The target is a four helix bundle protein from Bacteroidota.

Target sequence: MSTVGDIRLLSWVVDKLHEHKRKNKEQTNEAIASIHAAWSATYNYLRNEDGKYIPNEKLSNLWNEAARCTRLINAGLASQLQDKSRFWIHPELPRQNRILKLTEIMDEVERLNKKFIKKN

Starting antibody Fv, with heavy and light chains each numbered sequentially: VH: EVQLVESGGGLVQPGGSLRLSCAASGFDFFIADMSWVRQAPGKGLEWVSVIDAERIIDYADSVKGRFTISRHNSKNTLYLQMNSLRAEDTAVYYCARDSISDTVWGQGTTVTVSS VL: DIVMTQSPSFLSASVGDRVTITCRASQGISSNYLAWYQQKPGKAPKLLIYAASSLASGVPSRFSGSGSGTEFTLTISSLQPEDFATYYCQQDQSYYPITFGQGTKLEIK

Predicted starting complex, target first:
Amino acid sequence: MSTVGDIRLLSWVVDKLHEHKRKNKEQTNEAIASIHAAWSATYNYLRNEDGKYIPNEKLSNLWNEAARCTRLINAGLASQLQDKSRFWIHPELPRQNRILKLTEIMDEVERLNKKFIKKN
Amino acid sequence: EVQLVESGGGLVQPGGSLRLSCAASGFDFFIADMSWVRQAPGKGLEWVSVIDAERIIDYADSVKGRFTISRHNSKNTLYLQMNSLRAEDTAVYYCARDSISDTVWGQGTTVTVSS
Amino acid sequence: DIVMTQSPSFLSASVGDRVTITCRASQGISSNYLAWYQQKPGKAPKLLIYAASSLASGVPSRFSGSGSGTEFTLTISSLQPEDFATYYCQQDQSYYPITFGQGTKLEIK
């Protein structure tokens, strides 16, 4: 919980999501899709907004939904997504743990999507 | 090609202010994590501040309360507002795009704080 | 804060020598967030090694990195005249602050 590196955590998450997928493909696909939806909405928001942080309940809700869909697959990852959700509504509150960087999540989501599509 | 060009350095008296700019090109600035790193004459590298793509901001303790980092995504520009400058702030200031595998640095701009 | 301590602080070596520079972190860090930079006089730092052991684009194969946990090593297998520089390790394990080692100045004998 204390110092989780997001690339190493994300690689471990990929492995755990793939392991879980062999057991429950529908639940794993739903978790991946929810993370991608939150990521995509955040990406588009940042493209269209100019430099100032403004609390964004829609983005917070999307990251919270990603946490919900991930909780039964991996509680550690779900907790990290919940922390990102809280950031989007209360950025001023002290942070005790590293928040996964959007840029690192984007790279992993794109890699997962390409690998998953090729296999199927 | 990825480029970062700093400007705004100069000679300033203690207690004065300067604003540094970093013009970025060759990449999608709006999703980049950006930092300022400084190097005093003859000394090592010292991280100063970061603003990530989601606008999470932090500062080194030595500059907290005096320096303000900001970004203007539509202008592809990173800024550092430096107030209450001290002699120990004398350094070359580098703009950097942070990346695990492809961190890029500008050429630096020199700030000299002297009577 | 994670303190990065380099050893040695100064190194003099001959062309063709094998050179090793060590970086020690004050607490364990993920190899994914350990980098090495080269800085020549009057120039900006240049990324050499990322993720502890991966070569950055355009970096000669004589450079290599290794290590994990609290101890990391940069090795130059056959020193060249153009390798005269100062070398820094850097960690980005904690979101903030990012820290650098104090530097290792490498001079060619």

Every structure and change in binding described here is a computed prediction, not a measurement.

Q: Does a variant with light N32Y, Y95S and I98T gain or lose affinity relative to the starting design?

A: It is predicted to gain affinity, so all three mutations carry forward. Light position 32, in CDR-L1, gives up its contact with target I7. In CDR-L3, light S95 only grazes target N97 and R98, and light T98 has no lasting contact. These contacts do not explain the gain.

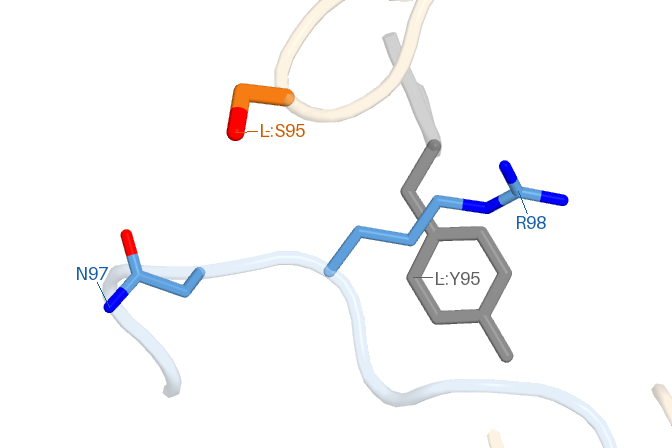
Light Y95S near target N97 and R98, with the old side chain gray, the new one orange and target residues blue. The close-ups each come from a single predicted structure, whose polar contacts are dashed; only those that persist from model to model count as bonds in the text.

Q: Would you expect heavy I56F, S99D and S101K to help the binder engage the target?

A: No, they should hinder engagement. The binder shifts, and heavy position 56, in CDR-H2, leaves target F87 and I99 for the loop from R95 to R98. Heavy E54 loses its packing with target T42 and K84 and its hydrogen bond to W88, a plausible cost. Neither CDR-H3 mutation makes steady contact.

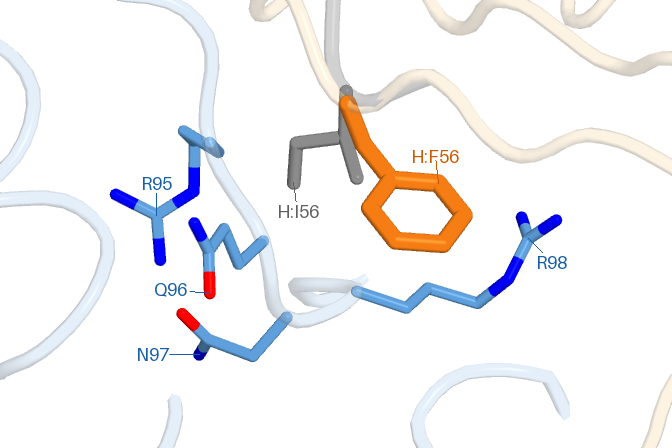
Heavy I56F with target R95, Q96, N97 and R98.

Q: Do heavy E54F and I56E with light D92W make the binder stick better?

A: No, predicted binding is far worse, and the complex cannot be modelled reliably. Heavy E54, in CDR-H2, had a salt bridge to target K84 and a hydrogen bond to W88, which phenylalanine cannot supply. Heavy I56E also puts a charge where target F87 and I99 offer a hydrophobic surface. Either could contribute.

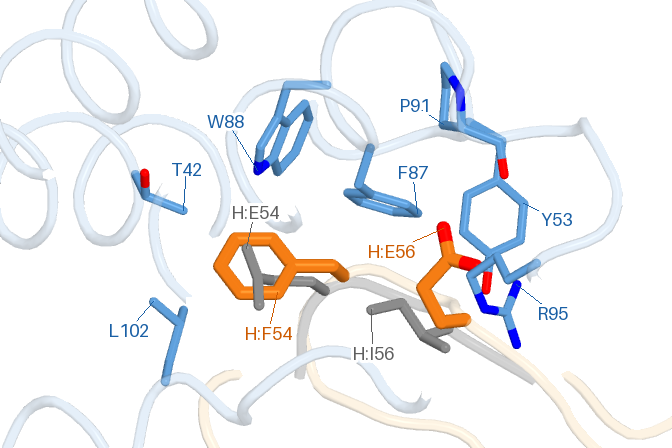
Heavy E54F and I56E laid onto the earlier pose, near target T42, F87, W88 and L102.

Q: Is affinity gained or lost with heavy R55G and I56L plus light S95G?

A: A large loss is predicted. Heavy R55, in CDR-H2, lay against target G51 and hydrogen-bonded to its backbone, whereas glycine only brushes Y53. Heavy L56 still meets target F87 and I99, but the binder shifts and heavy I57 loses its backbone hydrogen bond to target R95. Two new glycines may also loosen the loops.

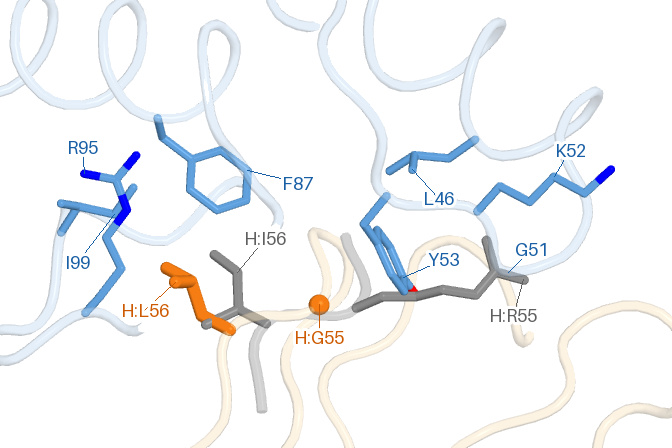
Heavy R55G and I56L near target G51, Y53, F87 and I99.

Q: Should heavy I56L and I57L with light S94P help engagement?

A: No, they are expected to hinder it. Heavy L56 keeps target F87 and I99 and adds K101, while light P94 reaches target E104. However, the binder shifts and heavy position 57 again loses its backbone hydrogen bond to target R95, which may outweigh the additions.

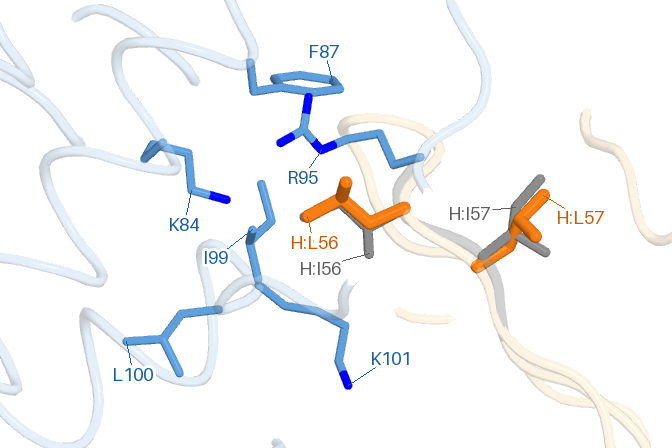
Heavy I56L and I57L near target F87, R95, I99 and K101.

Q: Does the binder hold on better with heavy D52T, heavy S99D and light S30D?

A: Yes, predicted binding improves, and all three mutations join the best design so far. Heavy T52 skims target K101 as the aspartate did, and neither new aspartate makes steady contact. The contacts leave the improvement unexplained.

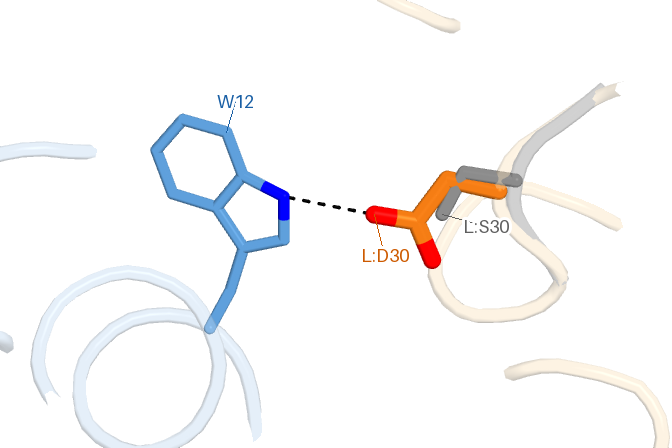
Light S30D with target W12.

Q: Does the variant with heavy E54M, light Y50Q and light A51W gain or lose affinity?

A: It is predicted to lose a great deal, and no dependable binding position emerges. Neither light position had steady contact before. Methionine is about as long as heavy E54 but lacks the carboxylate that engaged target K84 and W88, making it the likeliest cause.

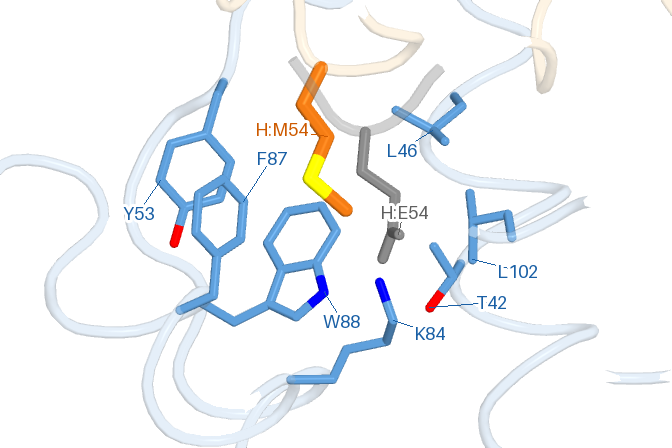
Heavy E54M among target T42, K84, W88 and L102.

Q: Would you expect heavy D33I, heavy S101K and light Y32D to help?

A: No, they should hinder engagement severely, and the modelled placement is uncertain. Of these positions, only heavy D33, in CDR-H1, had steady contacts, resting against target K101 and hydrogen-bonding to T103. An isoleucine side chain cannot make that bond, though the other mutations may share the blame.

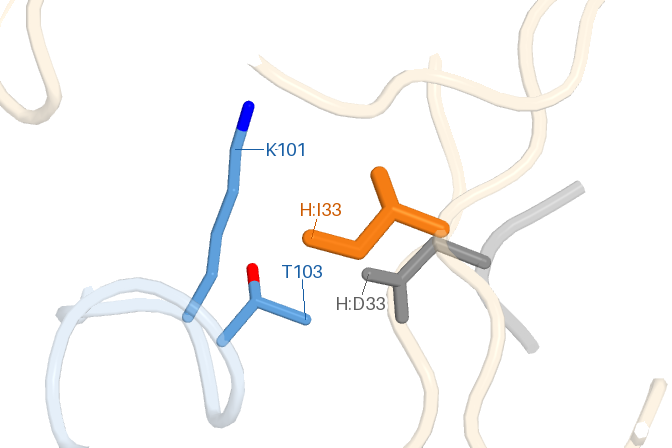
Heavy D33I with target K101 and T103.

Q: Do heavy S101W, light Y32E and light S94H tighten binding?

A: No, binding is predicted to weaken. Light H94, in CDR-L3, settles against target R98, where serine lightly touched R98, I99 and K101. The other new side chains find no steady partner, and no clear cause stands out.

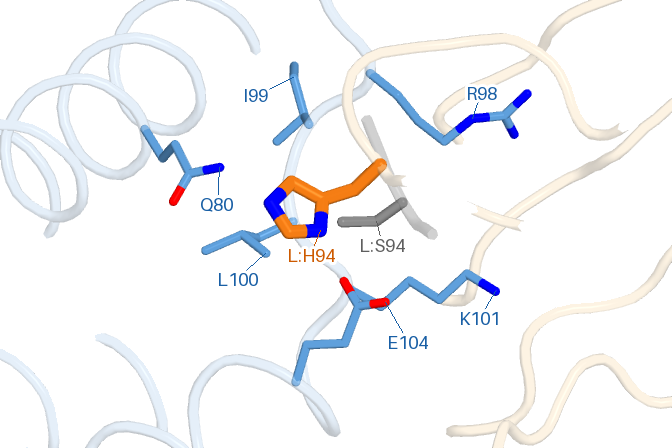
Light S94H near target R98, I99 and K101.

Q: Which way does affinity move with heavy E54Y, heavy S101I and light P97K?

A: Predicted affinity falls sharply. Heavy Y54 nestles against target L46, Y53, F87 and W88 and hydrogen-bonds to K84, but the salt bridge and the hydrogen bond to W88 are gone. The binder shifts, and heavy D98 loses a salt bridge to target K101. Aromatic packing appears a poor substitute for the glutamate's charge.

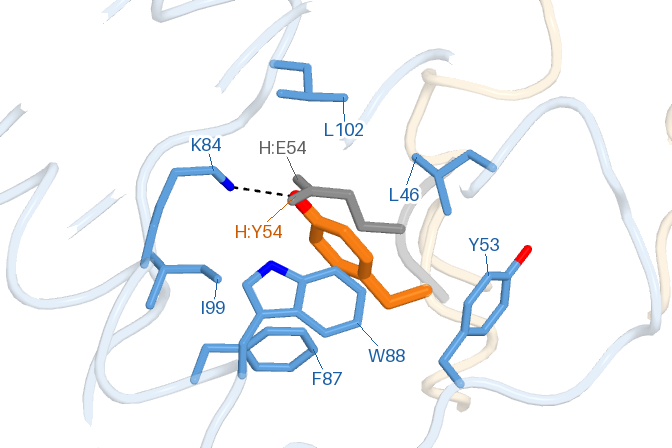
Heavy E54Y among target L46, Y53, K84, F87 and W88.

Q: Would heavy F30N, heavy S101G and light Y33K help the binder engage?

A: No, they should hinder it greatly. Heavy F30, in CDR-H1, covered target Y43, L46 and R47. Asparagine keeps R47 but otherwise trades that packing for hydrogen bonds to the backbone of target L46, R47 and E49. Light K33 gains salt bridges to target E104 and D107. The new polar contacts apparently cannot repay the loss of the ring.

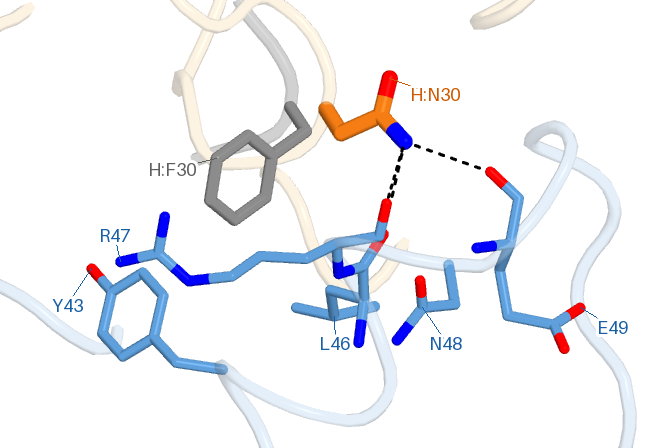
Heavy F30N near target Y43, L46, R47 and E49.

Q: Do heavy D58I, light Y32F and light Y96K make the binder stick better?

A: No, predicted binding stays roughly where it was, and the mutations are not kept. Heavy I58 gains contact with target I99 and light F32 with target R8, while light position 96 loses its backbone hydrogen bond to target R98. These effects may cancel.

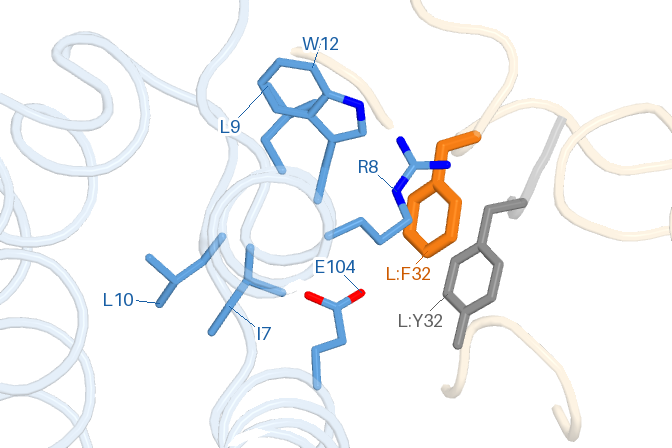
Light Y32F near target I7, R8 and W12.

Q: Do heavy A53S, heavy D99T and light Y32R raise or lower affinity?

A: They are predicted to lower it. Light R32 forms a salt bridge with target E108 but also presses against the positively charged R111, so repulsion may offset attraction. The heavy mutations make only glancing contacts.

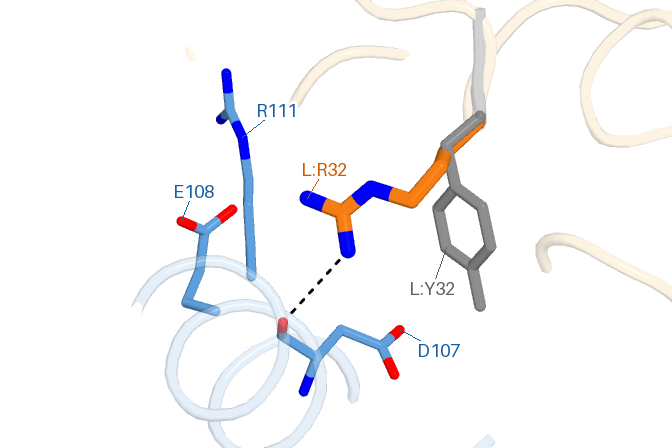
Light Y32R with target D107, E108 and R111.

Q: Would you expect heavy F30Q, heavy E54Q and light Y32G to aid engagement?

A: No, they should hinder it badly, and the binder finds no trustworthy placement. The ring that covered target Y43, L46 and R47 is gone, as is the charge that paired with K84. Glutamine keeps heavy E54's shape, but with simultaneous mutations the cost of neutralizing it cannot be isolated.

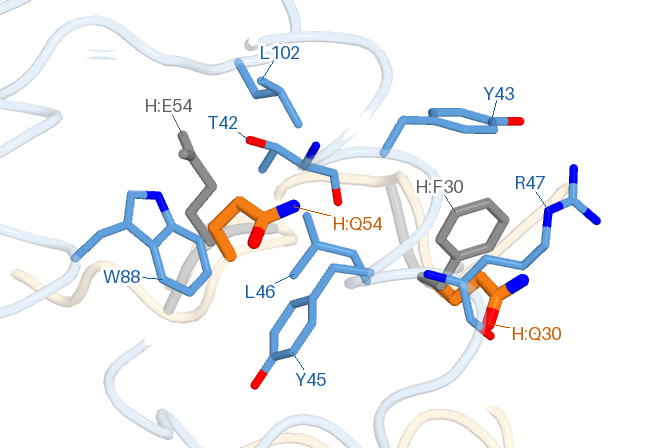
Heavy F30Q and E54Q laid onto the earlier pose, near target Y43, L46, R47 and W88.

Q: Does binding improve with heavy I56A, light Y32D and light S95W?

A: No, it is predicted to worsen, despite new salt bridges from light D32 to target R111 and light D92 to target R98. Heavy A56 still touches target F87 and I99, but its small side chain probably buries less of them. The bulky light W95 makes only faint contacts.

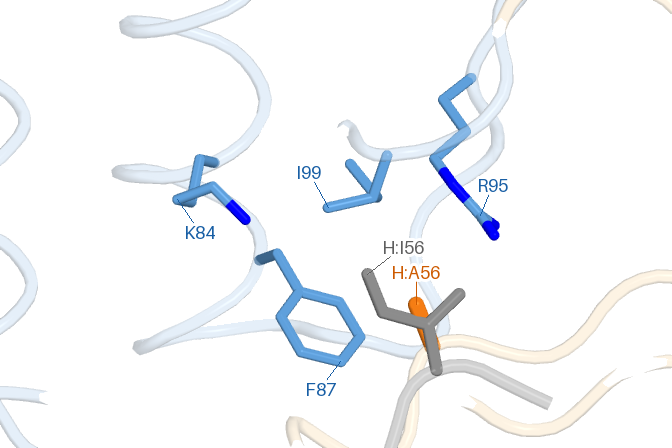
Heavy I56A near target F87 and I99.

Q: Does the variant with heavy D28E, heavy I56F and light Q93N gain or lose affinity?

A: It is predicted to gain affinity, and all three mutations are kept. The longer heavy E28, in CDR-H1, reaches target Y43 with a hydrogen bond. Heavy F56 this time stays on target F87 and I99, so its earlier displacement seems to have depended on context. Light N93 grazes target R98, which also gains a salt bridge and a backbone hydrogen bond from light D92. No single mutation can be credited.

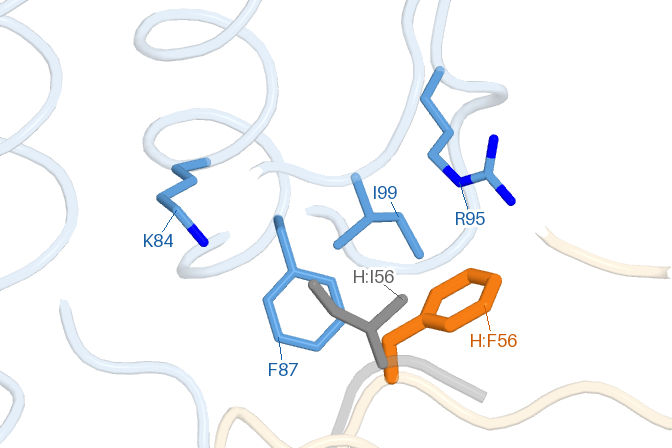
Heavy I56F near target K84, F87, R95 and I99.

This last variant is the best overall, predicted to bind far better than the start. It carries heavy D28E, D52T, I56F and S99D, and light S30D, N32Y, Q93N, Y95S and I98T.

Final sequence: VH: EVQLVESGGGLVQPGGSLRLSCAASGFEFFIADMSWVRQAPGKGLEWVSVITAERFIDYADSVKGRFTISRHNSKNTLYLQMNSLRAEDTAVYYCARDDISDTVWGQGTTVTVSS VL: DIVMTQSPSFLSASVGDRVTITCRASQGIDSYYLAWYQQKPGKAPKLLIYAASSLASGVPSRFSGSGSGTEFTLTISSLQPEDFATYYCQQDNSSYPTTFGQGTKLEIK

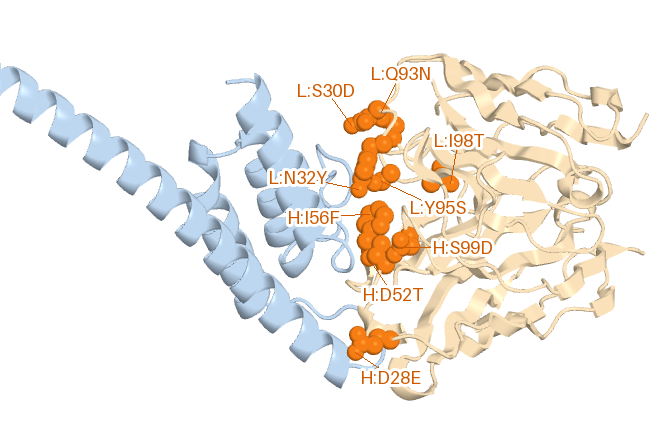
The final complex, with the target pale blue, the binder pale orange and mutated side chains as orange spheres.

The predictions favor a binder anchored by its heavy chain. Heavy position 54 wants glutamate, paired with target K84 and hydrogen-bonded to W88; every variant replacing it fares far worse, though always alongside other mutations. Heavy 30 favors an aromatic ring over target Y43, L46 and R47, and heavy 56 a sizeable hydrophobic side chain against target F87 and I99. Heavy R55 along the target's G51 loop and heavy D33 appear worth keeping, as do heavy H72, N73 and S74, framework residues that hydrogen-bond to target D50.

Around that core, the final model favors acidic side chains: heavy E28 at target Y43, light D30 at target R111 and light D92 at target R98. The predictions argue against swapping the anchoring ring for a polar residue, shrinking heavy 55 or 56, or placing a positive charge beside target R111. They also warn against trusting a new salt bridge to make up for lost packing.